Side-chain requirements of a nanobody interface with a Methylobacterium DUF6883 protein

The surface covered by the nanobody spanned a helix, several strands and an adjoining loop of a DUF6883 domain-containing protein from an unclassified Methylobacterium. It presented aliphatic and aromatic side chains, together with some charged ones. All structures and binding effects described here were predicted by computation, and none was measured experimentally.

Target sequence: MRIQGEKIVGYLLNPMHPKGGSKAKFLLRFGFTAGQPNILADALVDHYVSAPDVQMIFDAVGSRRIVCEGPIKGVDGREPWIRSVWLIEEDLYGRLLTVIPLPARRNASS

Starting nanobody sequence: QVQLQESGGGLVQAGGSLRLTCALSERPSFLNAMGWFRQPPGKEREFVASLVLVVDYTHYTDSVKGRFTISRDNAENTLYLQMNSLKTEDTAVYYCAAKTGPRGRGVGDYDYWGQGTQVTVSS

Structure prediction before any mutation:
């Protein structure tokens, strides 16, 4: 698994993190805990494999990123939407760069 | 162009083990997943196992769970299928496959295919 526990405990689920604290507060609200980091890791993997909106982005130096937008299933059963950003390394493994809360998806009236 | 070549097939007694290898001809710019499929005698090609490369996620068809393990060695551009506790119903031609798209585990979802390697499990 490419999502390391230290990123989960120290960043994604750390509300005191200087850069990630608001994301941590978001994720903690849906029942993820630093005491069970594998639950968030598994939820992020499930989000990746099932997200309905997936884009690949190339930069000018050949870096590849995958951006997934879709629900993540919280421990409490709610399914908030997130954007996850993954850097594709030369070995084709992804390194999770960030998780961004999204507003709930709305259907446009046709 | 990605090209796949399987090896490691052969004849083995029931209860035995084989390790299948799939070599990629070159490192691709992107693949979402690689997988193993098999075609038993007189039957259609069926899903066995897949590896979603970005997140290292594995999925297995129910009949092989606990007996087969999919893995890769990225330094060698190689996919493996470790097949333990083999049964006669595992007899098939085994195919390595790869896809760029993010969804699907069926034959029609895979873009690149190897030529296959025969696995025969005798009683």
């Amino acid at each position: 698994m490419r999502i390391q526990g230290e990123k989960i405990v120290g960043y994604l689920l750390n509300p005191m993190h200087p850069k990630g604290g608001s994301k941590a507060k978001f994720l903690l609200r849906f029942g993820f805990t630093a005491g069970q980091p594998n639950i968030l890791a598994d939820a992020l993997v499930d989000h990746y494999v099932s997200a309905p909106d997936v884009q690949m982005i190339f930069d000018a130096v050949g870096s590849r990123r995958i951006v997934c937008e879709g629900p993540i299933k919280g421990v409490d059963g709610r399914e908030p939407w997130i954007r996850s950003v993954w850097l594709i390394e030369e070995d084709l493994y992804g390194r999770l760069l960030t998780v961004i809360p999204l507003p709930a998806r709305r259907n446009a009236s046709s | 162009q990605v090209q796949l070549q399987e090896s490691g097939g052969g004849l083995v007694q029931a209860g035995g083990s084989l390790r299948l290898t799939c070599a990629l001809s070159e490192r691709p710019s992107f693949l979402n997943a690689m997988g193993w499929f098999r075609q038993p005698p007189g039957k259609e090609r069926e899903f066995v196992a897949s590896l979603v490369l970005v997140v290292d996620y594995t999925h297995y068809t129910d009949s092989v769970k606990g007996r087969f393990t999919i893995s890769r060695d990225n330094a060698e551009n190689t996919l493996y299928l470790q097949m333990n506790s083999l049964k006669t119903e595992d007899t098939a031609v085994y195919y390595c496959a790869a896809k760029t798209g993010p969804r699907g585990r069926g034959v029609g979802d895979y873009d690149y295919w190897g030529q296959g390697t025969q696995v025969t499990v005798s009683s």

Residues were numbered sequentially along each chain, without an antibody numbering scheme. In the starting model, the binder's CDR2 loop lay against target V45, Y48, V49, W86 and I88 and the stretch from L92 to G94. CDR1 reached target M56, I66 and L92, CDR3 met the region from V49 to V54, and the framework contacted D91 and Y93. Every change was made to the best binder design at that point, called the current lead.

V54→M was predicted to render the binder less potent at binding the target than the starting design. The CDR2 valine had rested against target Y48, W86 and I88, with a main-chain hydrogen bond to G94. Methionine preserved these contacts and added packing against I66 and G94, while framework N74 gained a hydrogen bond to target Y93. The extra contacts did not explain the decline, although fitting a longer, more flexible side chain may have carried a cost.

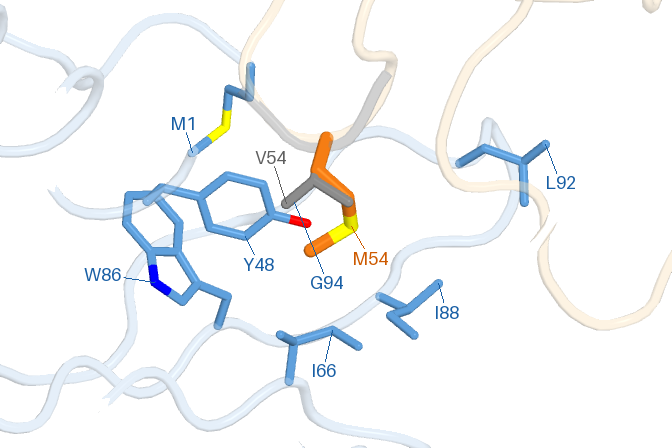
Binder V54→M among target Y48, I66, W86, I88 and G94, with the old side chain in gray, the new one in orange and target residues in blue. Dashes in these pictures mark polar contacts in a single prediction; the text follows the consensus of the predictions, so the two can differ.

The F30→V variant, also built from the starting design, was computed to be a much weaker binder. In CDR1, F30 had lain against target M56 and I66, and with valine no reliable complex emerged. The short, branched side chain probably could not reach across this hydrophobic patch.

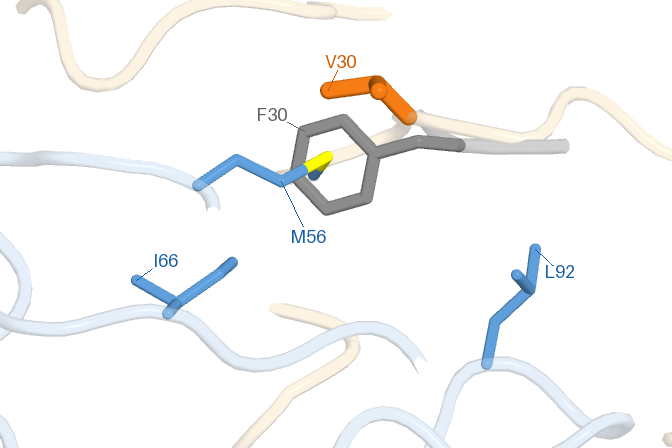
Binder F30→V beside target M56, I66 and L92.

For V55→M, the prediction was sharply reduced binding. This CDR2 valine had nestled among target V45, Y48 and W86, whereas the variant could not be placed with confidence. Because both side chains are hydrophobic, the loss suggested a requirement for a compact shape.

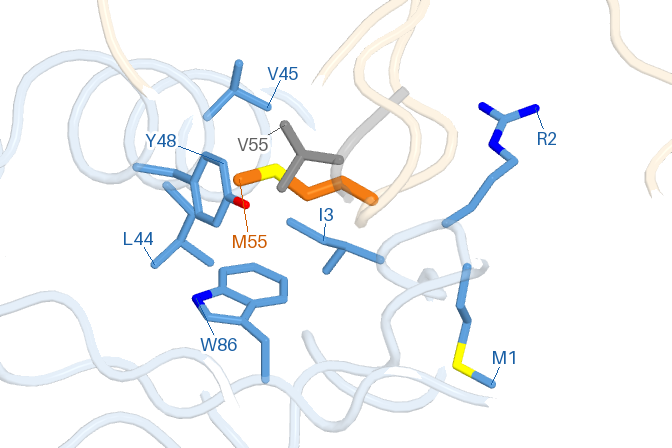
Binder V55→M with target V45, Y48 and W86.

F30→L/V55→I/D56→L/R103→H was expected to leave the binder far less potent than the current lead. No dependable binding arrangement was found. Besides altering the hydrophobic contacts at 30 and 55, the changes replaced D56, which lay against target Y93, and R103, which hydrogen-bonded to the backbone of target V49 and A51. Their separate effects could not be resolved.

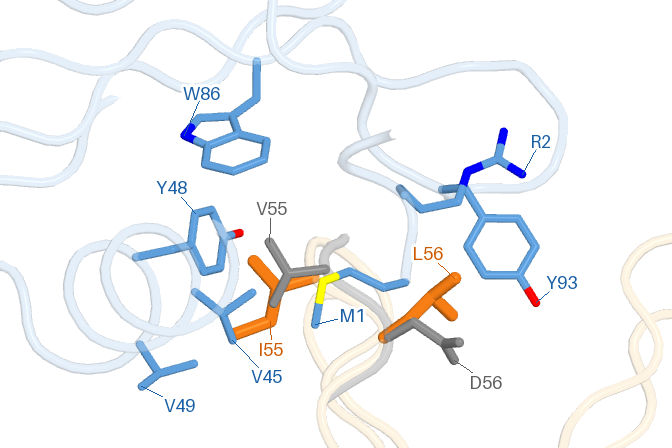
Binder V55→I/D56→L laid onto the earlier design's pose, near target V45, Y48, W86 and Y93.

The P28→S/F30→S/D56→N variant was modelled as much the weaker binder, and its position on the target was uncertain. P28 had touched target L92, so the serines replaced nonpolar CDR1 contacts with small polar groups, while asparagine removed a charge beside target Y93. Loss of the F30 ring was a plausible contributor, given the earlier result with valine.

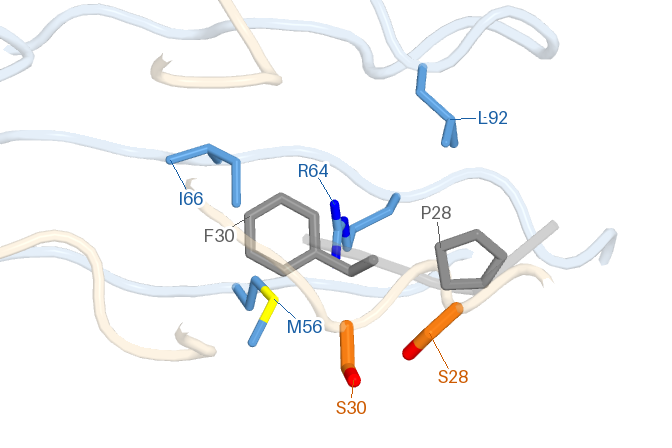
Binder P28→S/F30→S near target M56, R64, I66 and L92.

Evaluation of S29→N/N32→I/R103→F predicted a large reduction in binding. S29 had only grazed target R64 and L92, but N32 had hydrogen-bonded to target Y48, and R103 to the target backbone. Neither the isoleucine nor the phenylalanine side chain can form such bonds, which may explain why no convincing complex formed.

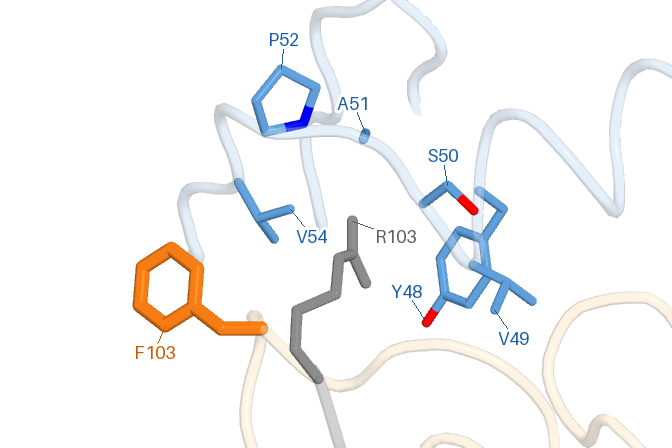
Binder R103→F beside target V49, S50, A51 and P52.

V54→F was predicted to make the binder far less potent. Valine had fitted against target Y48, W86 and I88, but the phenylalanine variant had no well-defined placement. A rigid ring may have crowded this site and disturbed the main-chain bond to target G94, consistent with the milder penalty for flexible methionine.

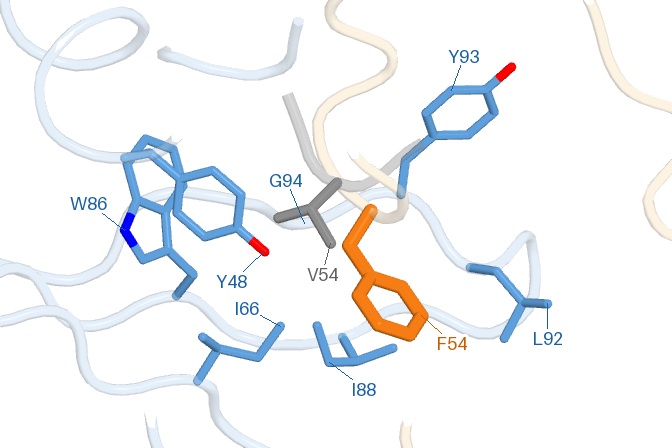
Binder V54→F among target Y48, W86, I88 and G94.

Built from the same lead, S29→T/F30→I/V54→I/V55→H was a much weaker binder by prediction. It removed the ring facing target M56 and I66, enlarged residue 54, and put a polar ring where V55 had met target V45, Y48 and W86. Any of these might have contributed, and the model was too uncertain to show new contacts.

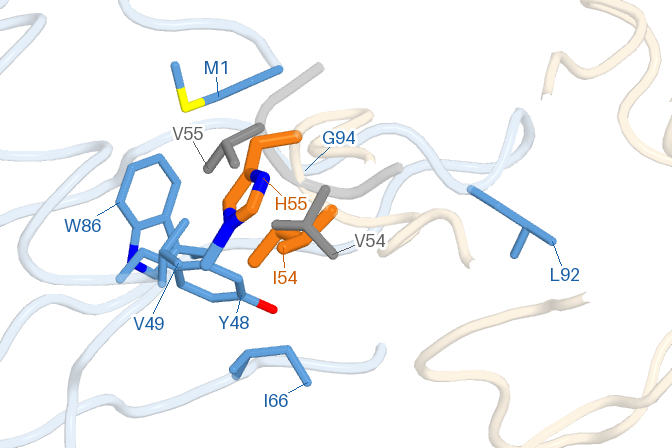
Binder V54→I/V55→H near target Y48, V49, W86 and G94.

With P28→K/N32→D/V55→Y/R103→F, computed binding fell steeply, and no trustworthy complex was obtained. Charges replaced the residues that had met target L92 and Y48, and the hydrogen-bonding group of R103 was removed. Tyrosine at 55 may also have been too bulky for a site where methionine had fared poorly.

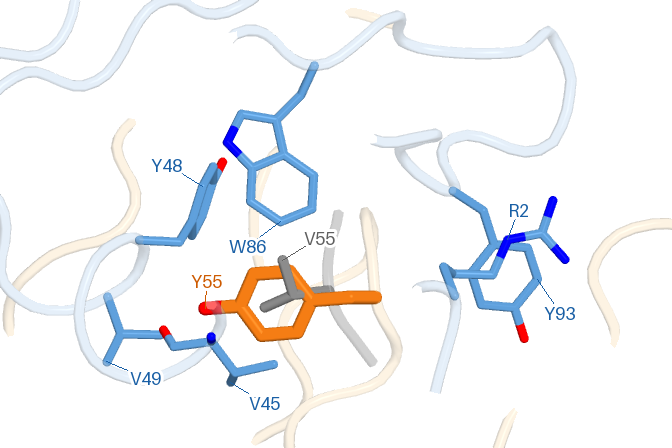
Binder V55→Y laid onto the earlier design's pose, beside target V45, Y48 and W86.

S29→L/V54→A/G106→P was predicted to render the binder more potent, and this variant became the current lead. A54 gave up contact with target W86 and I88 but retained Y48 and the main-chain bond to G94. The L29 backbone hydrogen-bonded to target R64, and P106 in CDR3 met target V49, where glycine had made no lasting contact. Binder L31 also engaged target L92 and N74 engaged Y93, although N32 lost its bond to Y48. A smaller residue at 54 may have let CDR2 settle more easily, and proline may have stiffened CDR3, but neither change was tested alone.

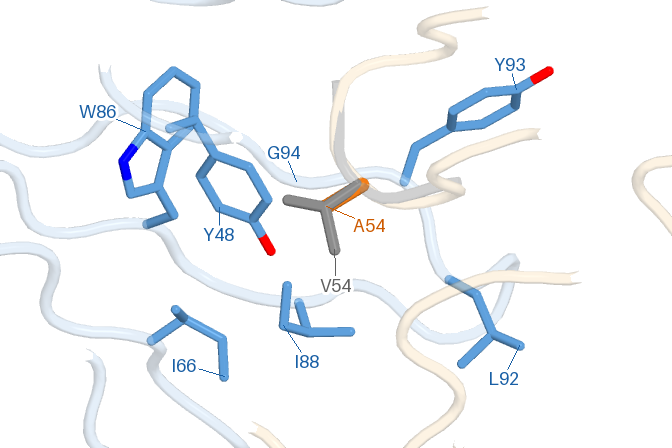
Binder V54→A among target Y48, W86, I88 and G94.

The R27→E/L29→I/L53→D/A54→L variant was built from this new lead and was expected to bind far more weakly. R27 had hydrogen-bonded to the backbone of target E90, and L53 had covered target L92. No credible complex remained to interpret, but acidic groups seemed ill suited to a target loop bearing E90 and D91, and leucine returned bulk to position 54.

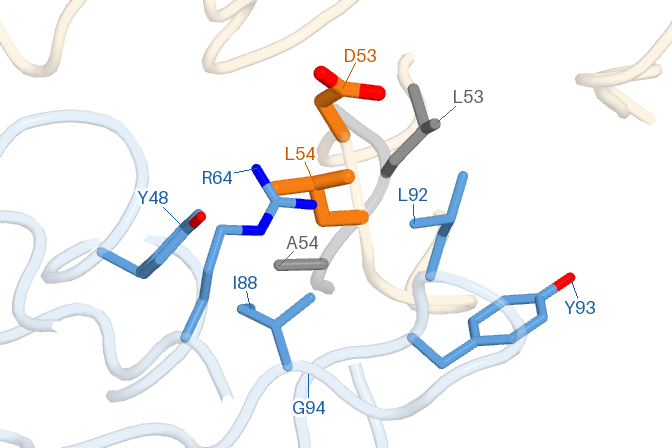
Binder L53→D/A54→L near target Y48, I88, L92 and G94.

For G101→S, the prediction was enhanced binding, and the change was carried forward. Neither glycine nor serine at this CDR3 position made persistent contact with the target. However, neighbouring P102 gained a main-chain hydrogen bond to target M56, R27 met target L92, and F30 shifted from target I66 and I88 to F58, while framework R72 lost its packing against target Y93. The benefit thus appeared indirect, perhaps because serine restricted the conformations of the loop.

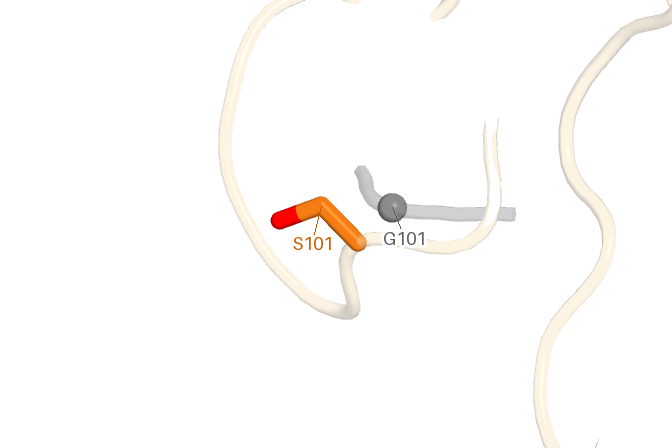
Binder G101→S, with no target residue near enough to be drawn.

V52→G was computed to leave the binder far less potent than the current lead. The CDR2 valine had leaned on Y48 and V49 of the target helix, and without it the nanobody could not be positioned reliably. Glycine removed that nonpolar side chain and probably loosened the loop as well.

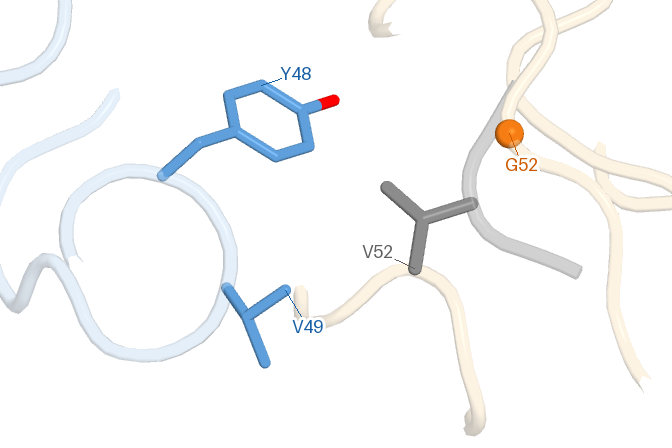
Binder V52→G beside target Y48 and V49.

The F30→Y/R105→S/G108→E/D109→G variant was modelled as the stronger binder and replaced the current lead. Y30 kept target M56 and exchanged F58 for R64, I66 and I88, a mixed surface plausibly suited to a ring with a polar tip. In CDR3, residue 105 lost its contact with target P52, while 108 and 109 had no stable contact before or after. P102 traded its bond to target M56 for packing against target V54. R103 bonded to the backbone of that same valine, giving up a salt bridge with target D53 and contact with Q55. The gain could not be assigned to tyrosine alone.

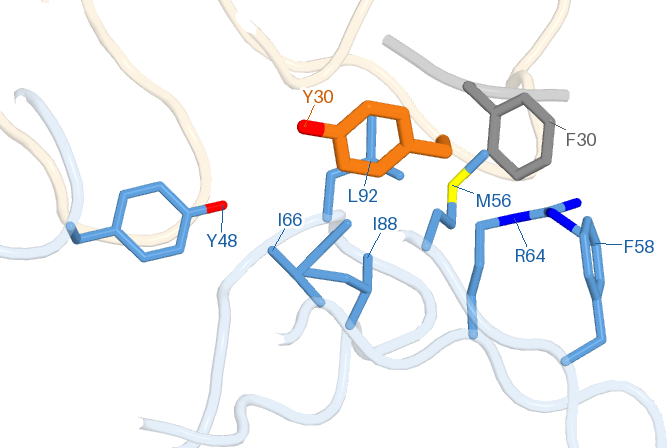
Binder F30→Y among target M56, F58, R64, I66 and I88.

When R27→M/Y30→F/L31→T/G104→P was examined, predicted binding was reduced. Residues 27, 31 and 104 had only brushed the target, whereas M27 now met target L92, the T31 backbone bonded to R64, and P104 lay on V49, S50 and V54. Binder F30 and N32 also bonded to target R64. However, the ring at 30 left target I66 and I88 for F58, R103 lost its bond to the target backbone, and P106 left target V49. These losses may have outweighed the new contacts.

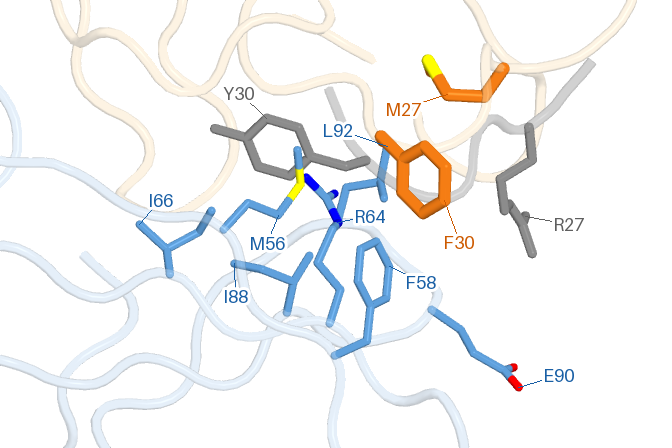
Binder R27→M/Y30→F near target M56, F58, R64, E90 and L92.

Y30→Q/V55→I/P102→D/P106→R was expected to make the binder much less potent, and it gave no reliable complex. The prolines had covered target V54 and V49, nonpolar partners unlikely to favor charged replacements. The simultaneous loss of the ring at 30 and enlargement of residue 55 prevented attribution to any one change.

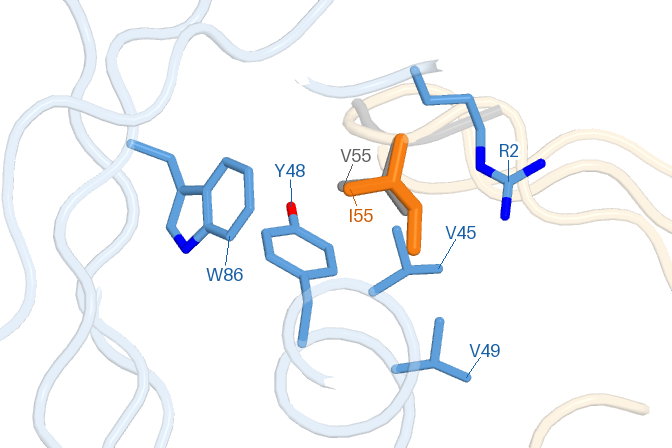
Binder V55→I laid onto the earlier design's pose, near target V45, Y48 and W86.

The L31→I/Y57→F/R103→Y variant, derived from the current lead, was predicted to be far weaker. L31 had made glancing contact with target L92, Y57 had rested on target V45 and V49, and R103 had bonded to the backbone of target V54. Replacing arginine was the largest chemical change, but without a dependable model the two conservative changes could not be excluded as causes.

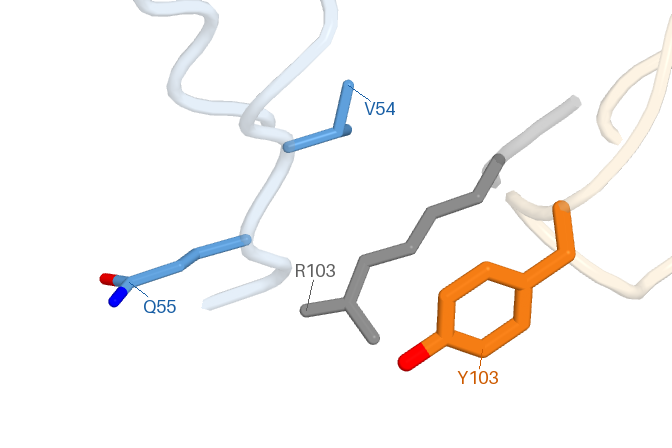
Binder R103→Y laid onto the earlier design's pose, beside target V54 and Q55.

For Y30→K, the calculation indicated greatly reduced binding, with no clear placement on the target. Tyrosine had spread across target M56, R64, I66 and I88. Lysine lacked its flat surface and would have brought a positive charge near R64, both likely disadvantages on this patch.

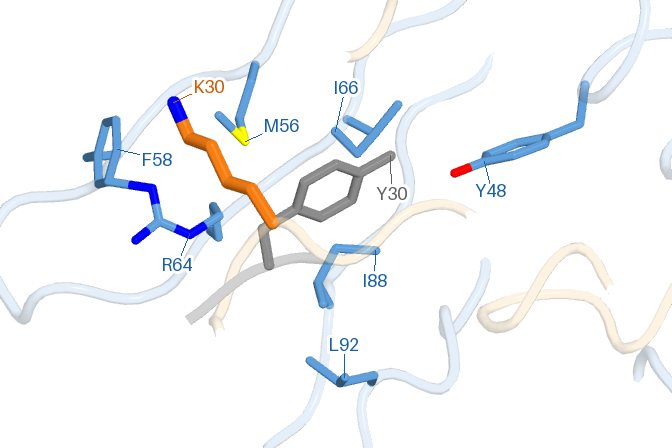
Binder Y30→K laid onto the earlier design's pose, among target M56, R64, I66 and I88.

The best design overall carried S29→L/F30→Y/V54→A/G101→S/R105→S/G106→P/G108→E/D109→G. It was predicted to bind far better than the starting nanobody, and its interface was modelled with confidence.

Final nanobody sequence: QVQLQESGGGLVQAGGSLRLTCALSERPLYLNAMGWFRQPPGKEREFVASLVLAVDYTHYTDSVKGRFTISRDNAENTLYLQMNSLKTEDTAVYYCAAKTSPRGSPVEGYDYWGQGTQVTVSS

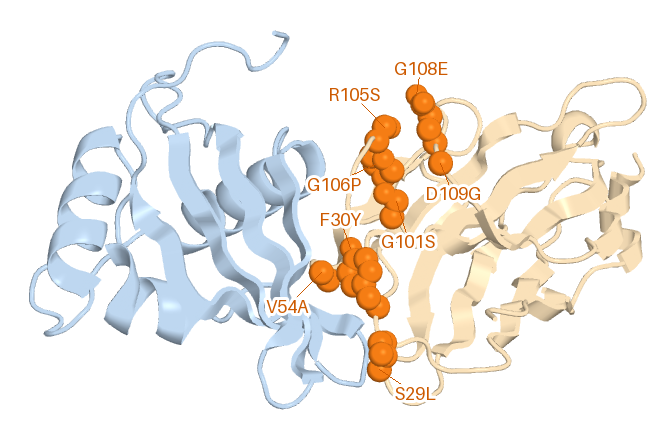
The whole final complex, with the target in pale blue, the binder in pale orange and side chains that differ from the start as orange spheres.

Taken together, the predictions favored compact, nonpolar CDR2 side chains around target Y48: valine at binder positions 52 and 55, and a small residue such as alanine at 54, whose backbone bonded to target G94. In CDR1 they favored an aromatic ring at 30, with tyrosine covering target M56, R64, I66 and I88, and L29 alongside on R64. Around this core, binder L53 and D56 met target L92 and Y93, Y57 lay on the helix, and framework R72 and N74 contacted target D91, although none was varied alone. The favored CDR3 had serine at 101, prolines at 102 and 106 against target V54 and V49, and arginine at 103 bonded to the target backbone.

The predictions argued against bulk at binder position 54, a longer side chain at 55, glycine at 52 and loss of the ring at 30. Less directly, because the changes came in groups, they also disfavored replacing R103 or placing charges against the target's nonpolar residues. Additional contacts did not by themselves ensure better predicted binding, which appeared to depend more on side chains of the appropriate size and shape.